Client: How does an antibody grip a largely helical surface where acidic side chains sit among exposed hydrophobic ones? My target is a sporulation protein from Bacilli.

Target: MCIIDHTLDYLRESLANYQENEMCQQIINKLQAKTYAGEGEFVKDLEDGEMTYLHDVLENELDYAKNVQYDQRVKELTEVFELLF

Starting Fv: VH: EVQLLQSGAELVRPGALVKLSCKASGFPSTKYVIHWVKQRPEQGLEWFGWINPYLERTIYDPKFQGKASITADTSSNTAYLQLSSLTSEDTAVYYCAGYVSAPAILEYWGQGTSVTVSS VL: DVLMTQTPLSLPVSLGDQASISCRSSQSLQNNFGKQRIEWYLQKPGQSPKLLIYKASNRASGVPDRFSGSGSGTDFTLKISRVEAEDLGVYYCFQGYRYNSTFGGGTKLEIK

Predicted structure:
Amino acid sequence: MCIIDHTLDYLRESLANYQENEMCQQIINKLQAKTYAGEGEFVKDLEDGEMTYLHDVLENELDYAKNVQYDQRVKELTEVFELLF
Amino acid sequence: EVQLLQSGAELVRPGALVKLSCKASGFPSTKYVIHWVKQRPEQGLEWFGWINPYLERTIYDPKFQGKASITADTSSNTAYLQLSSLTSEDTAVYYCAGYVSAPAILEYWGQGTSVTVSS
Amino acid sequence: DVLMTQTPLSLPVSLGDQASISCRSSQSLQNNFGKQRIEWYLQKPGQSPKLLIYKASNRASGVPDRFSGSGSGTDFTLKISRVEAEDLGVYYCFQGYRYNSTFGGGTKLEIK
Repeated sequence: MCIIDHTLDYLRESLANYQENEMCQQIINKLQAKTYAGEGEFVKDLEDGEMTYLHDVLENELDYAKNVQYDQRVKELTEVFELLF
Repeated sequence: EVQLLQSGAELVRPGALVKLSCKASGFPSTKYVIHWVKQRPEQGLEWFGWINPYLERTIYDPKFQGKASITADTSSNTAYLQLSSLTSEDTAVYYCAGYVSAPAILEYWGQGTSVTVSS
Repeated sequence: DVLMTQTPLSLPVSLGDQASISCRSSQSLQNNFGKQRIEWYLQKPGQSPKLLIYKASNRASGVPDRFSGSGSGTDFTLKISRVEAEDLGVYYCFQGYRYNSTFGGGTKLEIK
């Protein structure tokens, strides 16, 4: 039975808003370069700077979602953040 | 209601080993991070590590590597702190702390576990 | 590691006074989007620490508006506009942004 993991999809959605940034492009390229079994495997491929940038992006997106009271997005982003960091 | 419930006080001898627990309940996700903080008598707070059980990642302050071992049991939502080769410097209150919606911001704290190393 | 230096170590006040506590970090705590990743905690005698301020200037739930945080980069300040008896205890700045989280040494707020 395949387990559907939407966390990487939530991650792709978050990164889409930052595609002009070189660090974001590096992260997206790694995410697109292979199929990951899960978030833990993906995080292990990130360099320290990429990890820091990804952390900052997700925190920024989470703050925005909270400020506009988009509760479903807050739940999605919190789940991504807890799985990655 | 989110809670971190820590195990009871420990009185142990130098050179012994102790394992402290921190049970999480009321968290909206089973995938969460637990931080550990030490406070010696009349002293300040000293962070020394965290665990993300899902990612199988544990981070330690270098001063505590070899002294402390942080583990978790995801089936029981319990994090553990094992302290080895105890000395009087290990006499302290040990806190666990975590968050729900503000990553890396310690919103919730356990009540603390007092460890006394007496010869 | 990021060294967090608090001043003063002890701050005696009279009730109703304004109090100001400084925290300096050895590295910038500003993230890629300009957010200042520093927190302040209060530990009252015999209690666990409690979150007061997150991301430099945001009050945690239930924290009175007499508490305010400010600063950027490496220099941060916690202010209490009118000290009350319930505010007494030890204040810690904290960074959980860099790989190894660190607390400041603490500032004890006490009655003159």

Consultant: It has to find partners for the carboxylates while covering the greasy patches. Every structure and binding verdict here is computed, and none is measured. H: and L: mark the binder's heavy and light chains, each numbered sequentially, and residues without a prefix belong to the target.

Client: Take L:N32->E with L:S101->Y. In CDR-L1, L:N32 lies against Y53 and hydrogen-bonds to D56 through both side chain and backbone. L:S101, in CDR-L3, has no steady contact.

Consultant: The pair is predicted to be harmful. The glutamate keeps only the Y53 contact, the tyrosine finds no partner, and L:Y97 no longer rests against D56. I suspect repulsion between the new carboxylate and D56, though the pair cannot establish that.

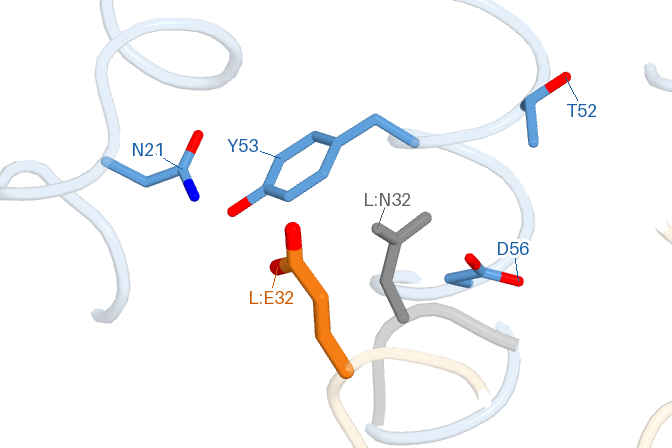
L:N32->E near target Y53 and D56, with the old side chain gray, the new one orange and target residues blue. Each close-up shows one of several predicted models, with close polar atoms joined by dashes; a bond that most other predictions lack is treated as absent in the text.

Client: What about L:N32->E alone, giving up that same amide beside D56?

Consultant: It also underperforms in silico, so the starting Fv remains the working design. Contact with Y53 and D56 survives, as does the backbone hydrogen bond, but the side-chain bond goes. Asparagine can donate a hydrogen bond to aspartate, whereas charged glutamate cannot, which probably explains the loss.

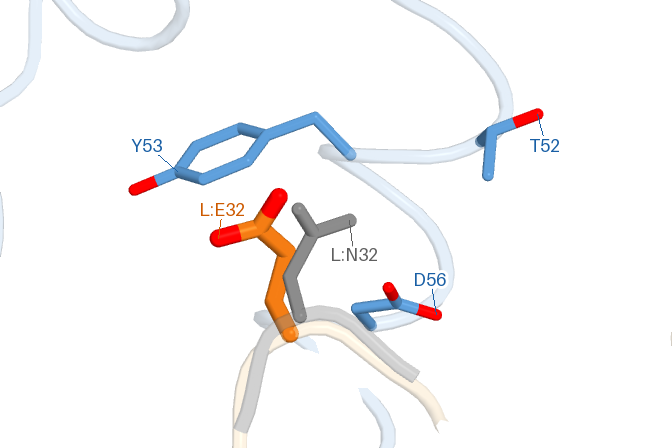
L:N32->E with target T52, Y53 and D56.

Client: Now L:N31->H with L:F33->Y, both in CDR-L1. L:N31 touches D56, and the L:F33 ring nestles among Y18, D56, V57 and N60.

Consultant: That mutant is a poorer predicted binder. The histidine hydrogen-bonds to E59 and the D56 backbone, while the tyrosine keeps the ring's neighbors and bonds to Y53. However, L:N32 loses touch with Y53, and L:K55 fits less closely against E59. The new bonds may not repay the cost of burying polar groups.

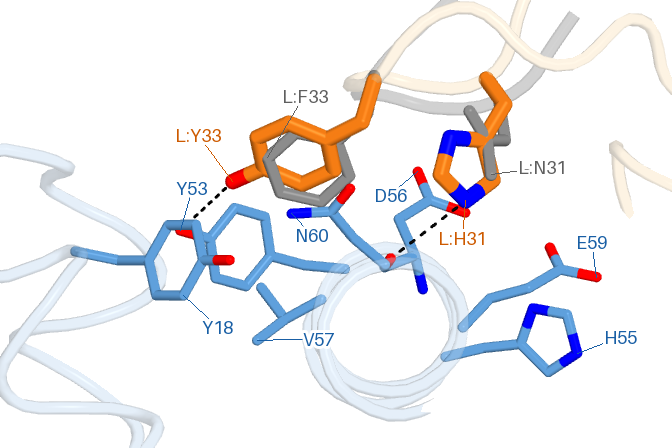
L:F33->Y and L:N31->H with target Y18, Y53, D56, V57, E59 and N60.

Client: And H:V33->A with L:K35->R? The CDR-H1 valine just grazes F85. The CDR-L1 lysine hydrogen-bonds to N60 and forms a salt bridge with D63.

Consultant: This combination is predicted to be advantageous and becomes the working design. Arginine preserves both interactions and also lies along E59. Alanine makes no steady contact, but H:Y99 gains a hydrogen bond to the E82 backbone. The broad guanidinium group plausibly suits this acidic stretch, although the credit cannot be divided.

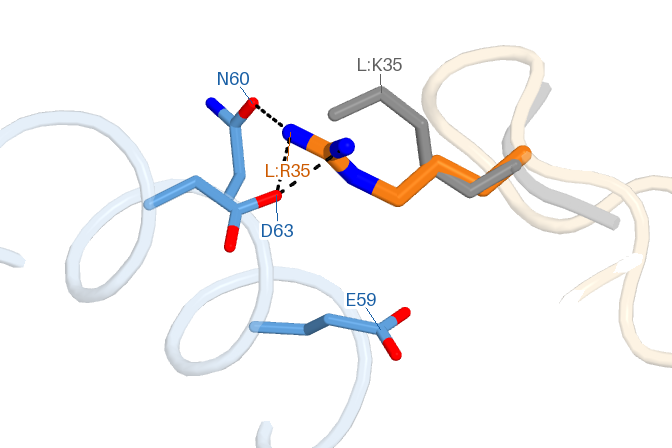
L:K35->R with target E59, N60 and D63.

Client: Consider H:A102->G with L:Y99->I. The alanine, in CDR-H3, rests against F81, and the CDR-L3 tyrosine brushes D48.

Consultant: Together they are predicted to be damaging. Isoleucine reaches D48, but glycine has no steady contact, H:P103 leaves F81 and L84, and H:Y99 loses its bond to E82. A more flexible CDR-H3 may sit less well on that hydrophobic patch, and isoleucine offers a carboxylate no polar partner.

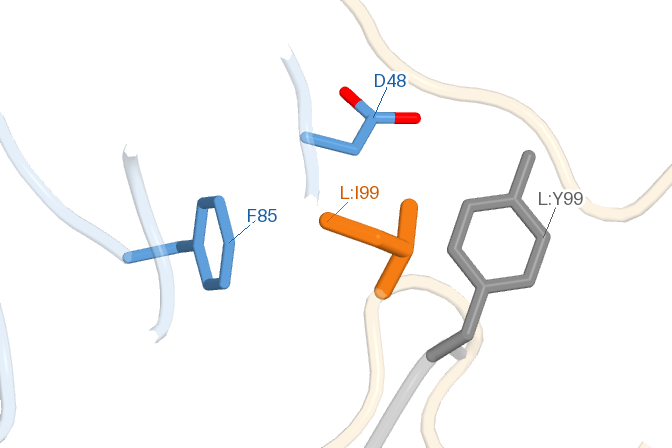
L:Y99->I with target D48 and F85.

Client: What happens with H:L55->T and L:R98->V? In CDR-H2, the leucine covers G40, V43, K44 and L83. The CDR-L3 arginine only skims F85.

Consultant: Predicted binding falls sharply. Threonine hardly reaches G40 and L83, and valine has no steady partner. The salt bridge from H:K31 to E39 also goes, along with the H:Y99 bond to E82 and the H:A102 contact with F81. A short polar residue probably covers the leucine's patch poorly, but the valine may share the blame.

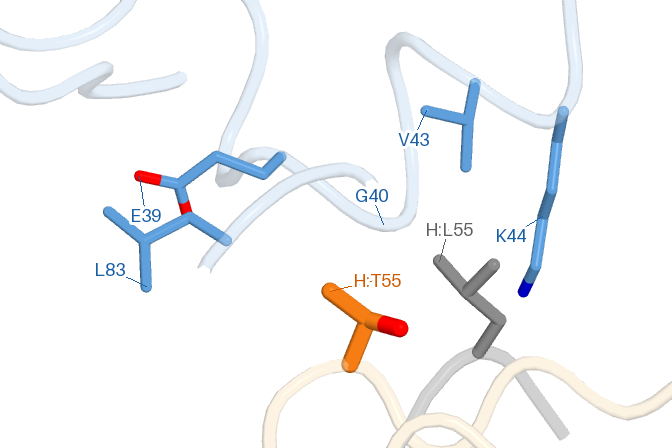
H:L55->T with target E39, G40, V43, K44 and L83.

Client: Try H:R57->L with L:Y97->T. The CDR-H2 arginine forms a salt bridge with D48. The CDR-L3 tyrosine lies against T52 and D56, hydrogen-bonding to the latter.

Consultant: This mutant underperforms badly in silico. Leucine only grazes V43, and threonine has no steady contact. H:W50 and H:N52 gain bonds to the target backbone, but H:K31 loses E39 and E82. Removing partners for two aspartates at once is a likely cause.

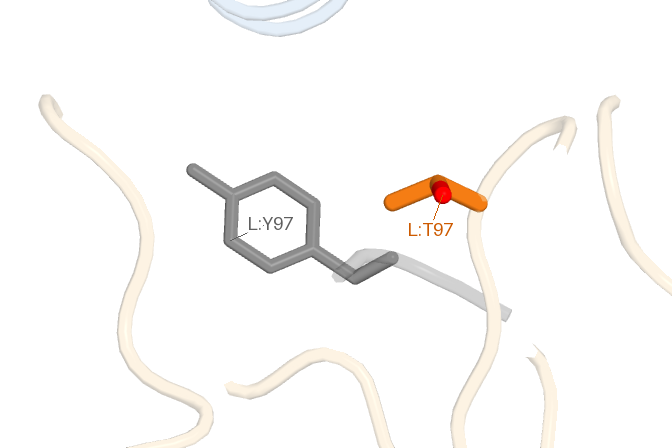
L:Y97->T, with the old binder laid onto the new pose and no target residue close enough to be drawn.

Client: How about L:N31->T alone? In the working design, that asparagine touches D56 and hydrogen-bonds to E59.

Consultant: The replacement is predicted to be helpful and joins the working design. Threonine keeps the D56 contact without the E59 bond, while H:K31 loses L83 and H:A102 loses F81. The contacts do not explain the gain. A compact, branched side chain might steady the loop.

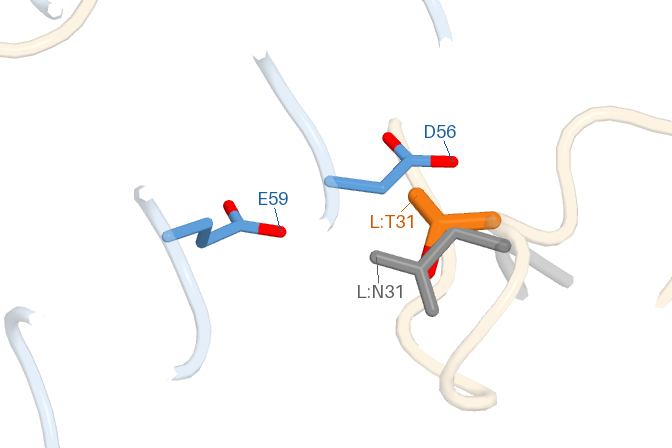
L:N31->T with target D56 and E59.

Client: Next, H:Y99->R with L:N32->Y. The CDR-H3 tyrosine bonds to the E82 backbone, and L:N32 still touches Y53 and bonds to D56.

Consultant: The mutant underperforms in silico. Arginine touches F81 and hydrogen-bonds to H55 and the L84 backbone, but H:P103 loses F81, E82 and L84. The new tyrosine keeps its neighbors and backbone bond but, like glutamate earlier, lacks the side-chain bond to D56. Either loss could outweigh the additions.

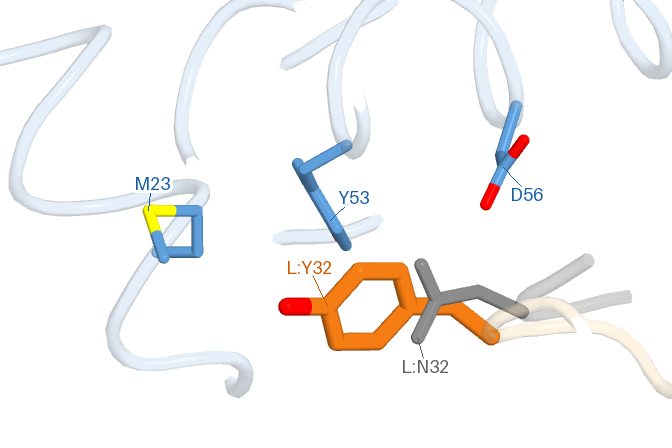
L:N32->Y with target M23, Y53 and D56.

Client: Suppose we combine L:T31->R and L:R35->H. The threonine touches D56, while L:R35 forms salt bridges with E59 and D63 and hydrogen-bonds to N60.

Consultant: That is a much poorer predicted binder. The new arginine hardly meets D56, and histidine keeps just a hydrogen bond to E59. Salt bridges appear from H:R57 to D48 and from L:R37 to E59, but L:Y97 slips off D56. Histidine, shorter and mostly neutral, seems a weak substitute, though the pair cannot show its share.

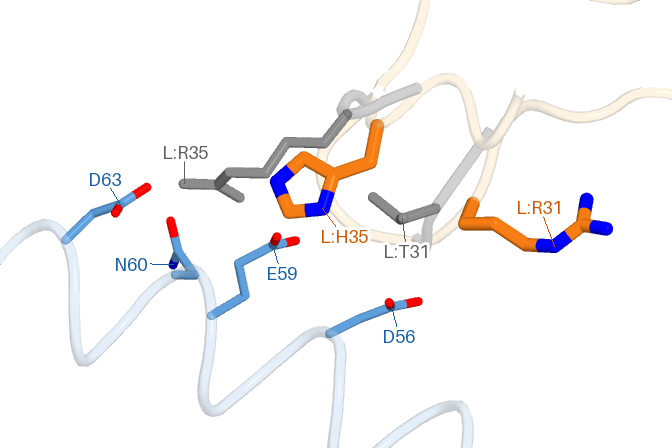
L:R35->H and L:T31->R with target D56, E59, N60 and D63.

Client: And L:T31->R alone, in place of that small contact with D56?

Consultant: It is predicted to be very harmful even by itself. Arginine now forms a salt bridge with D56 and hydrogen-bonds to H55 and the T52 backbone. Meanwhile L:Y97 loses its hold on those same residues. The long side chain seems to crowd out its neighbor, so a complementary charge is not enough.

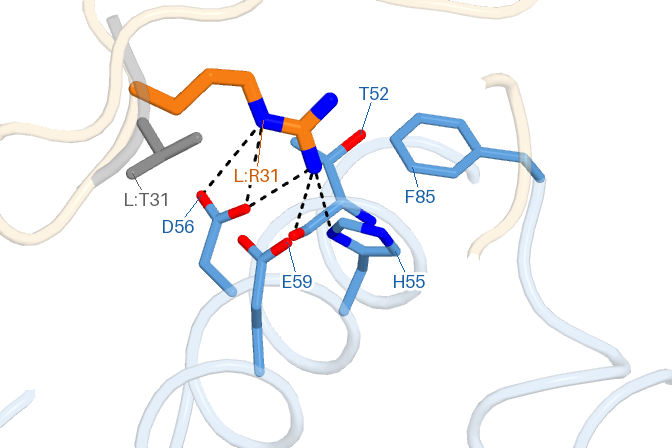
L:T31->R with target T52, H55, D56, E59 and F85.

Client: What about L:R35->E, at the residue engaging E59, N60 and D63?

Consultant: Reversing that charge is predicted to be severely damaging. The arginine's interactions disappear, and the glutamate sits close to the like-charged D63. Lost attraction plus repulsion is the natural reading, which fits lysine and arginine both pairing with D63.

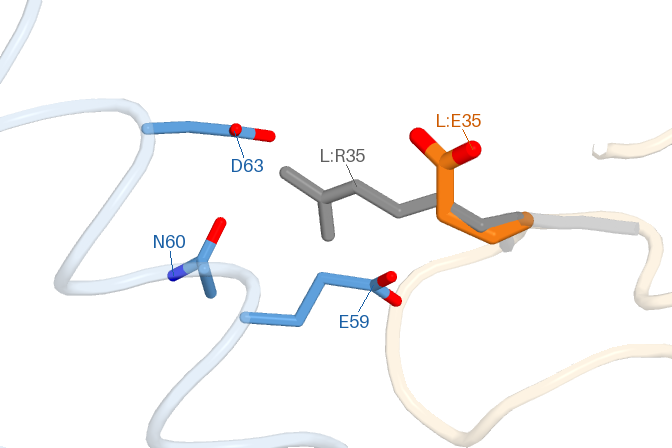
L:R35->E with target E59, N60 and D63.

Client: Take H:S29->Y with H:S101->P. The first serine, in CDR-H1, hydrogen-bonds to E82. The second, in CDR-H3, lightly brushes T78, F81 and E82.

Consultant: In silico, this underperforms by a wide margin. Proline settles against F81 and E82, but tyrosine finds no steady contact. H:K31 switches its salt bridge from E39 to E82, and H:L55 loses G40 and L83. The heavy-chain loops appear to shift, perhaps because of the tyrosine's bulk or the proline's rigidity.

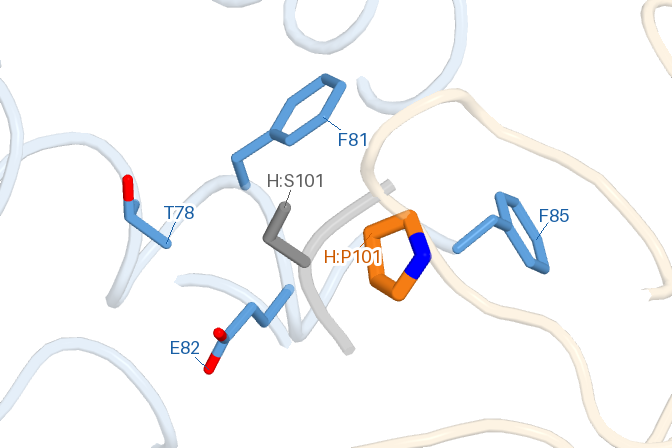
H:S101->P with target T78, F81, E82 and F85.

Client: And H:K31->V with H:S101->W? The CDR-H1 lysine pairs with E39, and the serine again just skims T78, F81 and E82.

Consultant: Here we get a far poorer predicted binder. Valine has no steady partner, and tryptophan lands against K66, away from the serine's neighbors. H:P103 loses E82 and F85, and L:Y97 also leaves F85. The missing charge or the bulky ring may have displaced the binder.

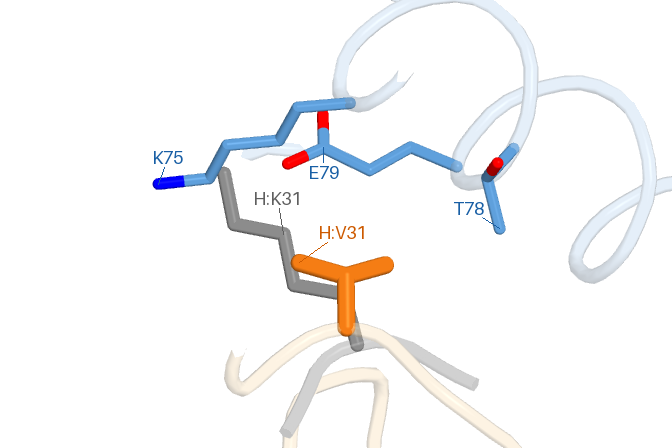
H:K31->V, with the old binder laid onto the new pose, beside target K75, T78 and E79.

Client: What of H:L55->I with L:Y97->G? The leucine covers G40, V43 and L83. The tyrosine touches T52, H55, D56 and F85, with a hydrogen bond to D56.

Consultant: This mutant outperforms the working design in silico and replaces it. Isoleucine keeps the leucine's contacts, and the glycine backbone hydrogen-bonds to H55. H:H35 and H:N52 gain bonds to the F85 and L83 backbones, and H:W50 meets M51. L:N32 gives up Y53 and its backbone bond to D56, and H:P103 leaves E82. Removing the ring may let the binder settle differently, but neither replacement is isolated.

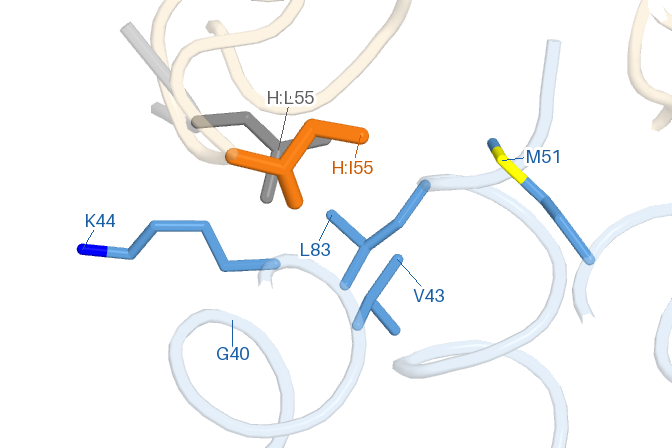
H:L55->I with target G40, V43, K44, M51 and L83.

Client: Which design comes out best overall?

Consultant: That one, carrying H:V33->A, H:L55->I, L:N31->T, L:K35->R and L:Y97->G. It is a far better predicted binder than the start, and its interface is modelled with confidence.

Final Fv: VH: EVQLLQSGAELVRPGALVKLSCKASGFPSTKYAIHWVKQRPEQGLEWFGWINPYIERTIYDPKFQGKASITADTSSNTAYLQLSSLTSEDTAVYYCAGYVSAPAILEYWGQGTSVTVSS VL: DVLMTQTPLSLPVSLGDQASISCRSSQSLQTNFGRQRIEWYLQKPGQSPKLLIYKASNRASGVPDRFSGSGSGTDFTLKISRVEAEDLGVYYCFQGGRYNSTFGGGTKLEIK

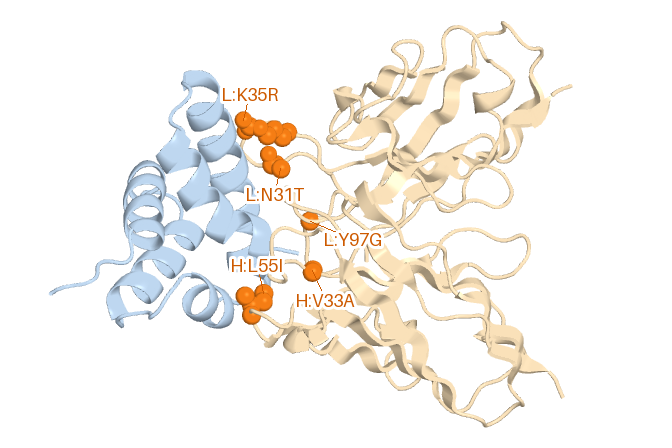
The whole final complex, with the target pale blue, the binder pale orange and side chains that differ from the start as orange spheres.

Client: So what does this target want from a binder?

Consultant: The predictions favor positive charges facing its acids: L:R35 at D63, L:R37 at D56 and E59, L:K55 at E59, H:K31 at E39 and H:R57 at D48. H:E56 supplies the opposite charge for K44.

They also favor nonpolar cover, with H:I55 and H:Y54 around G40 and L83, H:W50 over M51 and F85, H:P103 against F81, L84 and F85, and L:F33 beside Y18 and V57. H:H35, H:N52 and H:Y99 add hydrogen bonds to the backbone from E82 to F85. Near D56 and H55, small residues do well, namely L:T31 and, as part of a pair, L:G97. Support for many of these positions comes only from modelled contacts or paired replacements.

The clearest things to avoid are glutamate in place of L:N32 or L:R35, and arginine in place of L:T31. More tentatively, avoid a short polar residue for H:I55, and glycine, proline or bulky additions in CDR-H3. Extra hydrogen bonds or salt bridges need not improve predicted binding when neighboring contacts are lost.